# Changing a minibinder against HypC

The target is the bacterial hydrogenase maturation factor HypC.

Target sequence: MCLAIPVKVTEVLSGNMAKVTLDGVLKVISTALIDDVRPGDYVILHVGYALTKIKPEEAQRTLTLIQEASMGVAP

Starting binder sequence: SEAMMLKRQLEIQYNKLRDLVKKNYDRIPELMRDIARRLGRKYRRVMEEGEDDVEYLRNLLGGFIFAIETIEDILANQ

A model of the two together, with the target as the first chain:
């Protein structure tokens, strides 16, 4: 089951859109559901929509946990 | 015009979302209530400041439809 995943905003586009990197691929998503998106922000992505901004340290923690789970290492 | 048509549709969806959240406030996750609040602010900005960019209006309308469907799905599965 694919959970909502933190992604980093690389570019803000007109019309409530932004570019993010997901699995090494640039993807255009909607920012209609959030305010004040800027390059470098981390957002939670679901079904093509950024749902909320999160702090970089929280995003890194979540990404680390996802990596550990995908490698089969559980402390 | 297309902008006027989209603003009419935005008003319909805004009222629907507002009523849905008001009626079901305690059954809706906080994240979705936050999303509804942000959409409401964007709708008000459109109506008060006269935004006419069609792509912006279409994307905002899509956001409203997404939020409504998501909330309805959550409520249906409780």
């Amino acid at each position: 089951m694919c959970l909502a995943i933190p992604v980093k905003v690389t570019e803000v586009l007109s019309g409530n859109m932004a570019k993010v990197t997901l699995d090494g691929v640039l993807k255009v998503i909607s920012t209609a559901l959030i305010d004040d998106v800027r390059p470098g922000d981390y957002v939670i992505l679901h079904v093509g929509y950024a749902l909320t901004k999160i702090k970089p340290e929280e995003a890194q923690r979540t990404l680390t946990l996802i990596q550990e789970a995908s490698m089969g290492v559980a402390p | 015009s297309e902008a006027m048509m989209l603003k009419r549709q935005l008003e319909i969806q805004y009222n629907k979302l507002r009523d849905l959240v008001k009626k079901n406030y305690d059954r809706i996750p906080e994240l979705m209530r936050d999303i509804a609040r942000r959409l409401g602010r964007k709708y008000r900005r459109v109506m008060e400041e006269g935004e006419d960019d069609v792509e912006y209006l279409r994307n905002l309308l899509g956001g409203f439809i997404f939020a409504i469907e998501t909330i309805e799905d959550i409520l249906a599965n409780q």

All structures and outcomes here are computed predictions, and none has been measured in an experiment.

1. What does L57Q+G62D, in helix 3, do to the starting binder? The candidate is a better predicted binder and becomes the parent, the design on which further changes are made. Position 57 has no steady target contact either way, and D62 keeps glycine's backbone hydrogen bond to target Y49. Binder K42 and Y56 gain hydrogen bonds to target N16, and binder R38 now rests against target D35, while binder N59 lets go of target N16 and S30. Replacing glycine may steady the helix, but neither change is tested alone.

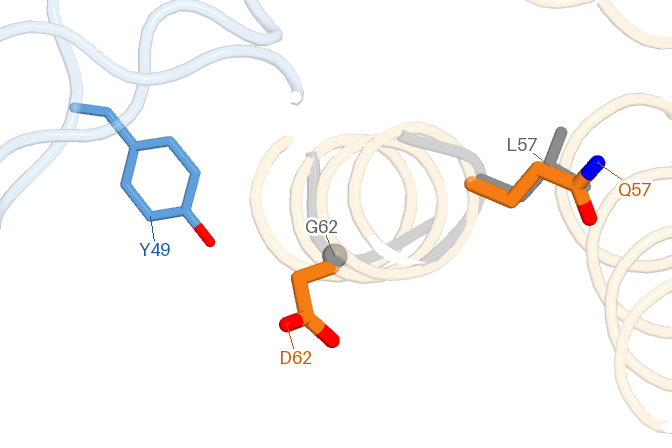
G62D and L57Q with target Y49, showing old side chains in gray, new ones in orange and target residues in blue. Throughout, dashed lines are the polar contacts of just the one model drawn; the text goes by what most predictions agree on, which may be fewer bonds.

2. How does R38Q+Y56F, spanning helices 2 and 3, compare with the parent? It comes out far behind in the prediction. The parent's R38 hydrogen-bonds to the backbone of target L33 and L51 and lies against target L33, I34 and D35, while its Y56 covers target G15 and N16. The candidate cannot be placed reliably, so its contacts are unknown, but the shorter, neutral glutamine may fail to bridge those backbone sites.

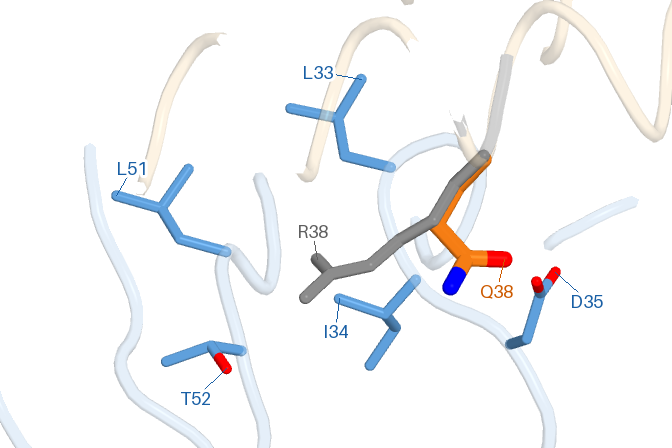
R38Q overlaid on the parent's pose, with target L33, I34, D35, L51 and T52.

3. What follows from L60H+G63F, both in helix 3? The candidate is predicted to bind much worse. In the parent, L60 only grazes target N16 and A32, and G63 just reaches target A32, L33 and Y49. No dependable complex emerges after the changes. A phenyl ring may find no room where glycine approaches the target, although the histidine could also be responsible.

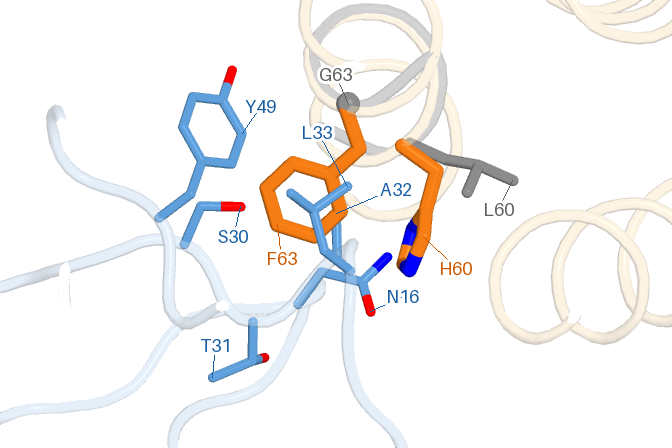
G63F and L60H on the parent's pose, with target N16, A32, L33 and Y49.

4. Does R38Y+L60N help or hurt? It gives a much poorer predicted binder, with no trustworthy position on the target. Tyrosine is large, but it lacks the flexible, charged tip that binder R38 offers to the backbone of target L33 and L51. Asparagine also puts a polar group where binder L60 brushes target A32, so either change could matter.

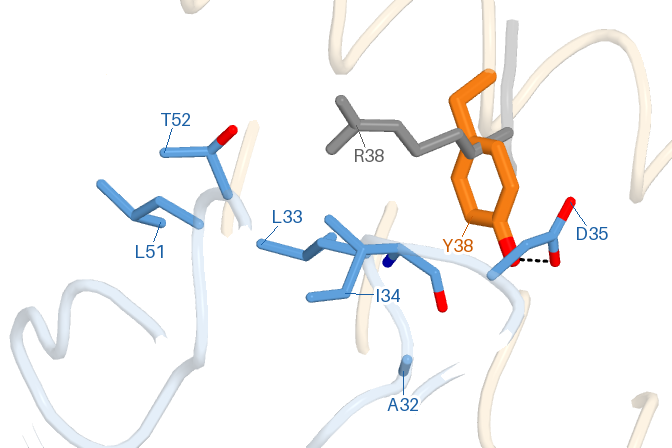
R38Y with target A32, L33, I34, D35, L51 and T52.

5. Where does Y56D+L60Q, within helix 3, leave the design? The prediction puts it far behind the parent and settles on no clear binding arrangement. Aspartate removes the ring that binder Y56 lays over the target loop at G15 and N16, and glutamine makes position 60 polar. The loss of nonpolar surface beside that loop is a plausible cause.

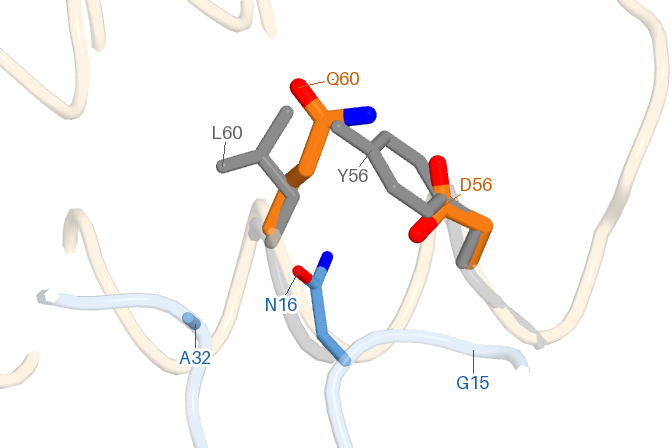
Y56D and L60Q on the parent's pose, with target G15, N16 and A32.

6. What happens with R38M+Y56P? Predicted binding is much worse, and the binder's placement is uncertain. Methionine could lie against target L33, but its side chain cannot donate arginine's hydrogen bonds. Proline removes the ring that meets target G15 and N16, and it may also distort binder helix 3.

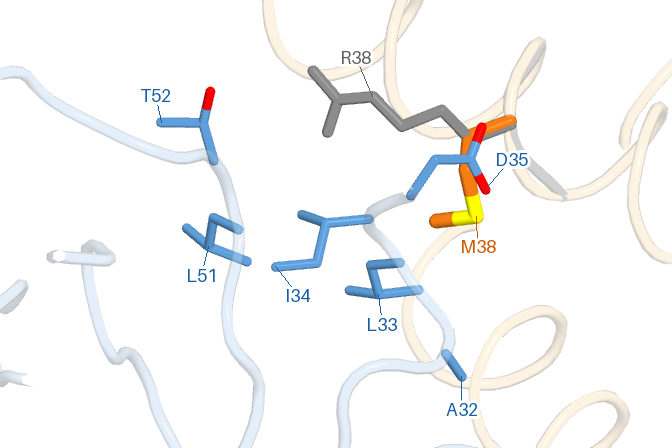
R38M overlaid on the parent's pose, with target L33, I34, D35 and L51.

7. How does I35F+N59H, in helices 2 and 3, fare? This candidate is a far poorer predicted binder. The parent's I35 nestles against target L33 and L51, while its N59 hydrogen-bonds to the backbone of target G15 and touches target M17. Both replacements bring bulkier rings, so crowding is possible, though there is no reliable structure in which to check it.

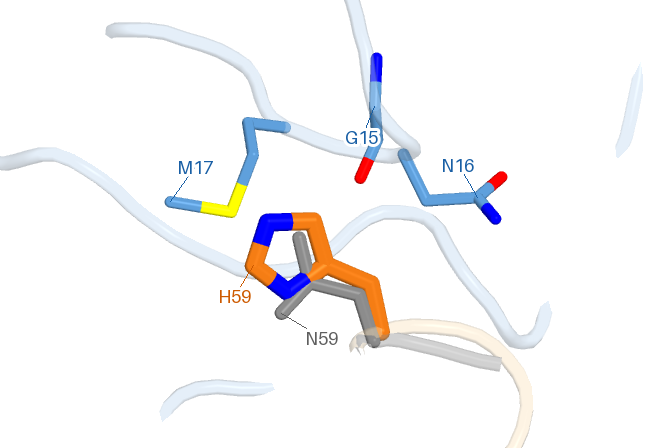
N59H on the parent's pose, with target G15, N16 and M17.

8. What is the effect of L31Y+L60S? The pair comes out far behind in the prediction, without a credible docked arrangement. Binder L31, in helix 2, sits against the target strand at L51 and T52, where a longer, hydroxyl-tipped ring may fit badly. Serine also shortens binder position 60 beside target N16 and A32, and the two effects cannot be separated.

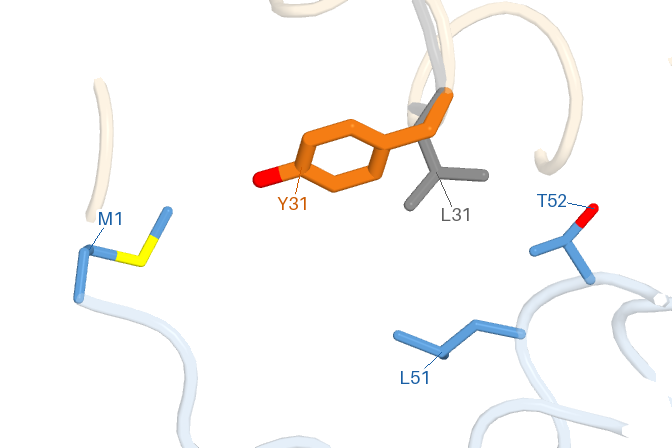
L31Y on the parent's pose, with target M1, L51 and T52.

9. How does the design respond to Y56W+F66E in helix 3? It is predicted to bind much worse, and its new contacts cannot be assigned. The parent's F66 lies against target L33 and Y49, a largely nonpolar surface where burying a glutamate would probably be costly. Tryptophan keeps position 56 aromatic, but its extra bulk beside target G15 and N16 may contribute too.

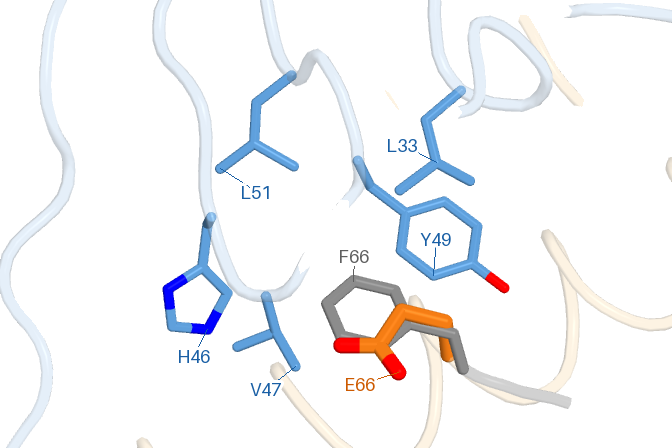
F66E with target L33, H46, V47, Y49 and L51.

10. What comes of L31I+L39N, both in helix 2? The result is a much poorer predicted binder with no well-defined complex. The parent's L31 meets target L51 and T52, and its L39 meets target L33. Asparagine probably makes a poor partner for that target leucine, while isoleucine, branching nearer the backbone, may alter the fit at position 31.

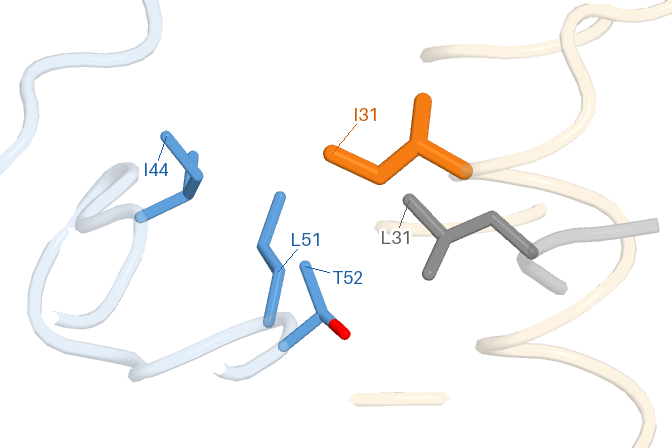
L31I with target I44, L51 and T52.

11. Is I35T+L39M, in the same helix, a gain or a loss? It comes out behind in the prediction. Binder M39 still touches target L33, as does binder T35, but the threonine loses isoleucine's contact with target L51. Binder K42 also loses its hydrogen bond to the backbone of target A32. This suggests that position 35 should reach both target leucines, although the methionine may share the cost.

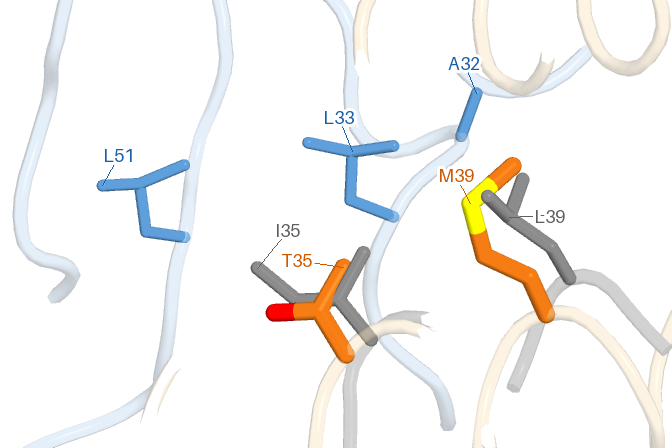
I35T and L39M with target A32, L33 and L51.

12. What does F66Y+D73E do in helix 3? The candidate is predicted to bind better and becomes the parent. Binder Y66 keeps phenylalanine's contacts with target L33 and Y49, adds one with target L51 and hydrogen-bonds to target H46. Position 73 makes no lasting contact before or after. Tyrosine is therefore the likelier contributor, with a ring for the nonpolar patch and a hydroxyl for the histidine, though it is not tested alone.

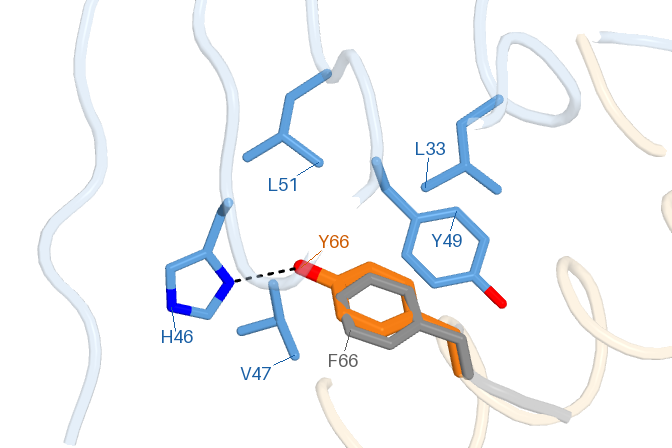
F66Y with target L33, H46, V47, Y49 and L51.

13. How does I35F+K42I, in helix 2, compare with this parent? It falls far behind in the prediction and finds no convincing place on the target. Binder K42 hydrogen-bonds to target N16 and to the backbone of target T31, A32 and I34, which an isoleucine side chain cannot do. Since I35F also appears in candidate 7, crowding against target L33 and L51 remains another explanation.

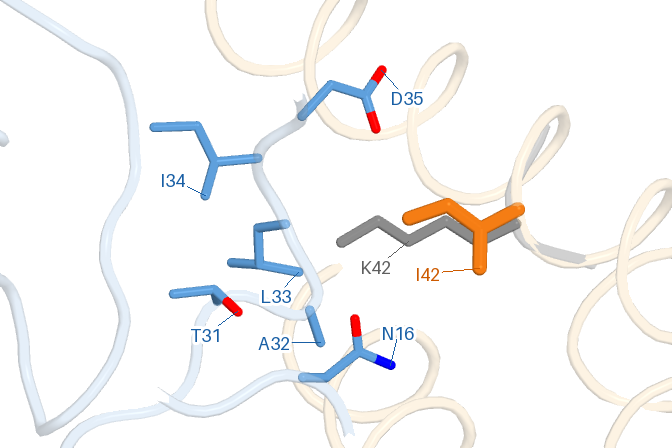
K42I on the parent's pose, with target N16, T31, A32 and I34.

14. What results from K42A+Y66V? Predicted binding is much worse, with the geometry of the complex unresolved. Alanine removes the amino group that binder K42 offers to the target loop around A32. Valine is nonpolar, but probably too short to cover target L33, Y49 and L51, and it has no hydroxyl for target H46.

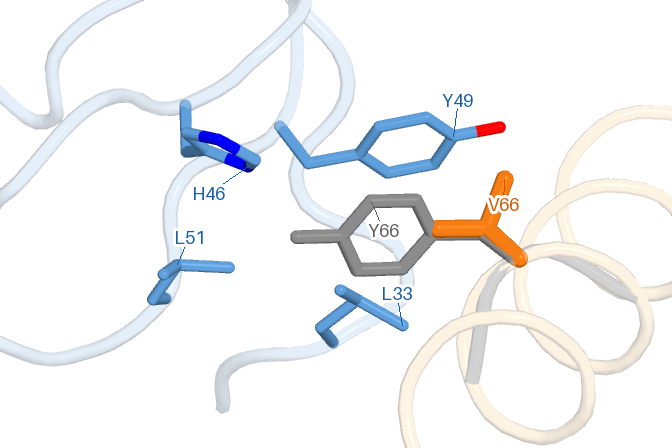
Y66V on the parent's pose, with target L33, H46, Y49 and L51.

15. Where does R38L+Y66I stand? It is a far poorer predicted binder, and no placement is dependable. Both new side chains could in principle suit the target's leucines. However, they give up the hydrogen bonds from binder R38 to the backbone of target L33 and L51, and from binder Y66 to target H46. Nonpolar character alone seems insufficient for this pair of positions.

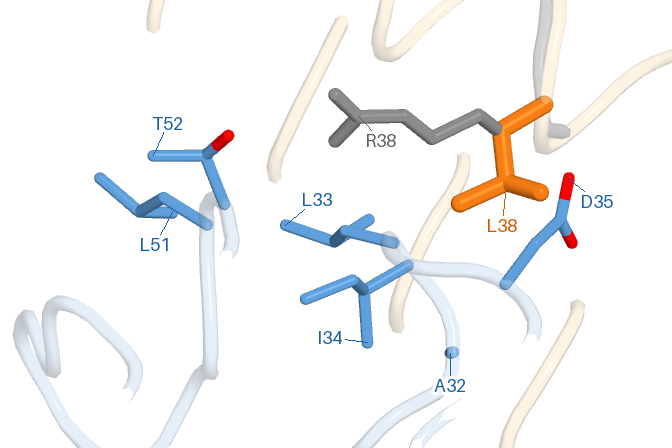
R38L on the parent's pose, with target L33, I34, D35 and L51.

16. What difference does R38E+E55D make? The candidate is predicted to bind much worse, and its contacts remain undetermined. Glutamate at binder position 38 cannot donate hydrogen bonds to the target backbone and may be repelled by nearby target D35. In helix 3, aspartate shortens a side chain that rests on target M17 in the parent, which could add to the loss.

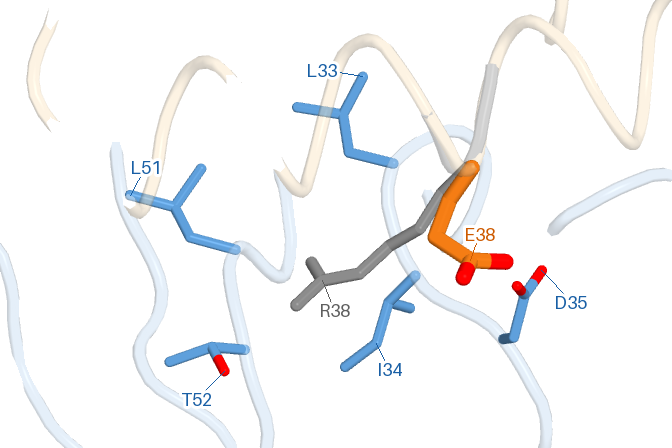
R38E on the parent's pose, with target L33, I34, D35 and L51.

17. How does N59D+L60R, at neighbouring positions in helix 3, turn out? It is a poorer predicted binder. Position 59 trades a hydrogen bond to the backbone of target G15 for one to target N16, and binder R60 bonds to the backbone of target A32, which leucine only skims. The salt bridge to target D35 passes from binder R41 to K42, and binder Y66 gains contact with target H46 and V47. Meanwhile, binder K42 loses target N16 and binder R38 loses target I34. These mixed shifts do not clearly explain the result.

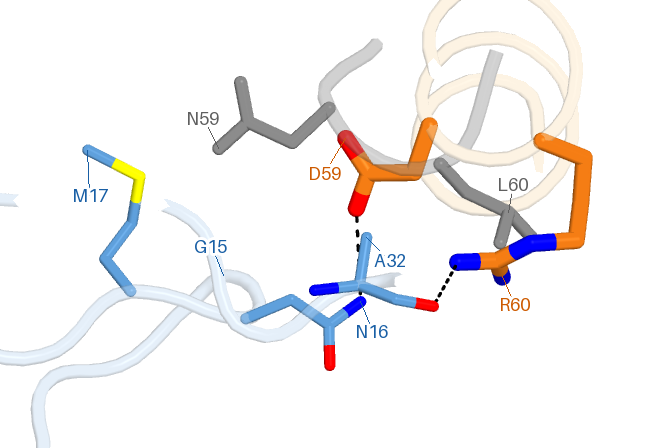
N59D and L60R with target G15, N16, M17 and A32.

18. What does L31H+R38Y bring to helix 2? The candidate comes out far behind in the prediction, with no reliable bound structure. Histidine puts a polar ring where binder L31 meets target L51 and T52. As in candidate 4, tyrosine probably cannot reproduce the bonds from binder R38 to the target backbone, though a second change again clouds the cause.

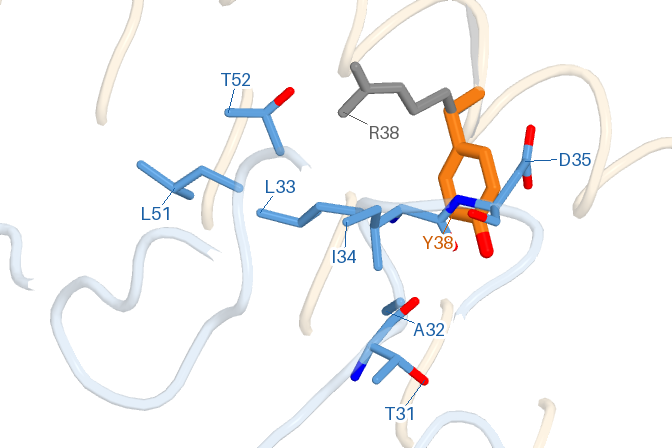
R38Y on the parent's pose, with target L33, I34, D35 and L51.

19. How does D26E+E55L, in helices 1 and 3, fare? It comes out ahead in the prediction, and both changes are kept. Position 26 has no steady target contact in either form. Binder L55 retains glutamate's contact with target M17 and adds target G15. Leucine plausibly suits the nonpolar methionine better than a charged side chain does, although its effect is not isolated.

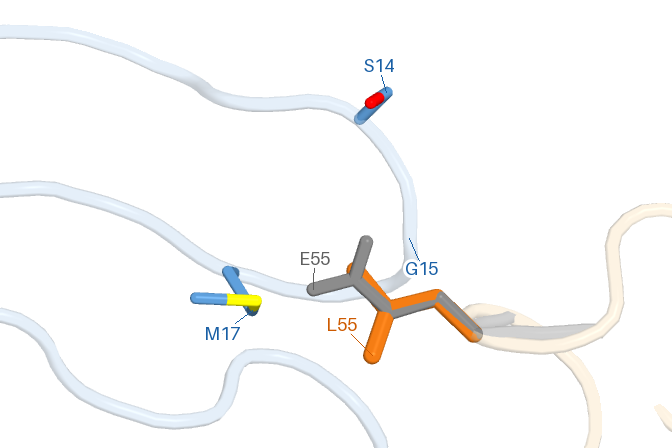
E55L with target S14, G15 and M17.

Candidate 19 is the best design overall and a far better predicted binder than the start, with a confidently modelled interface. It carries D26E+E55L+L57Q+G62D+F66Y+D73E.

Final binder sequence: SEAMMLKRQLEIQYNKLRDLVKKNYERIPELMRDIARRLGRKYRRVMEEGEDDVLYQRNLLDGFIYAIETIEEILANQ

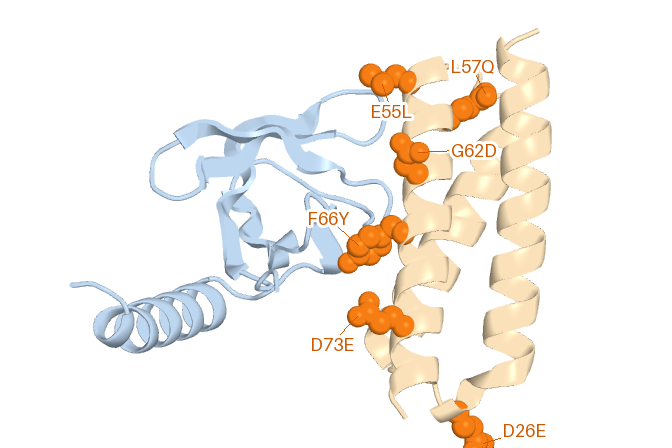
The whole final complex, with the target in pale blue, the binder in pale orange and side chains that differ from the start as orange spheres.

Against HypC, the predictions favor covering target L33 and L51 with medium-sized nonpolar side chains, here binder L31, I35 and L39. Beside them, they favor tyrosine at binder position 66, which also reaches target Y49 and hydrogen-bonds to target H46. Long, positively charged side chains on helix 2 supply polar anchors: binder R38 and K42 bond to the target backbone, and binder R41 pairs with target D35.

Along target G15, N16 and M17, the favored binder has a nonpolar L55, an aromatic Y56 and a small, neutral N59 for hydrogen bonding. It also keeps L60 and the compact G63, while its D62 makes a backbone hydrogen bond to target Y49.

The predictions disfavor replacing binder R38 or K42, putting rings or polar groups at positions 31 and 35, making position 39 polar, adding a ring at 63 and removing the one at 66. Every candidate that alters position 56, 59 or 60 also comes out behind. Because all changes come in pairs, these preferences for single positions remain inferences.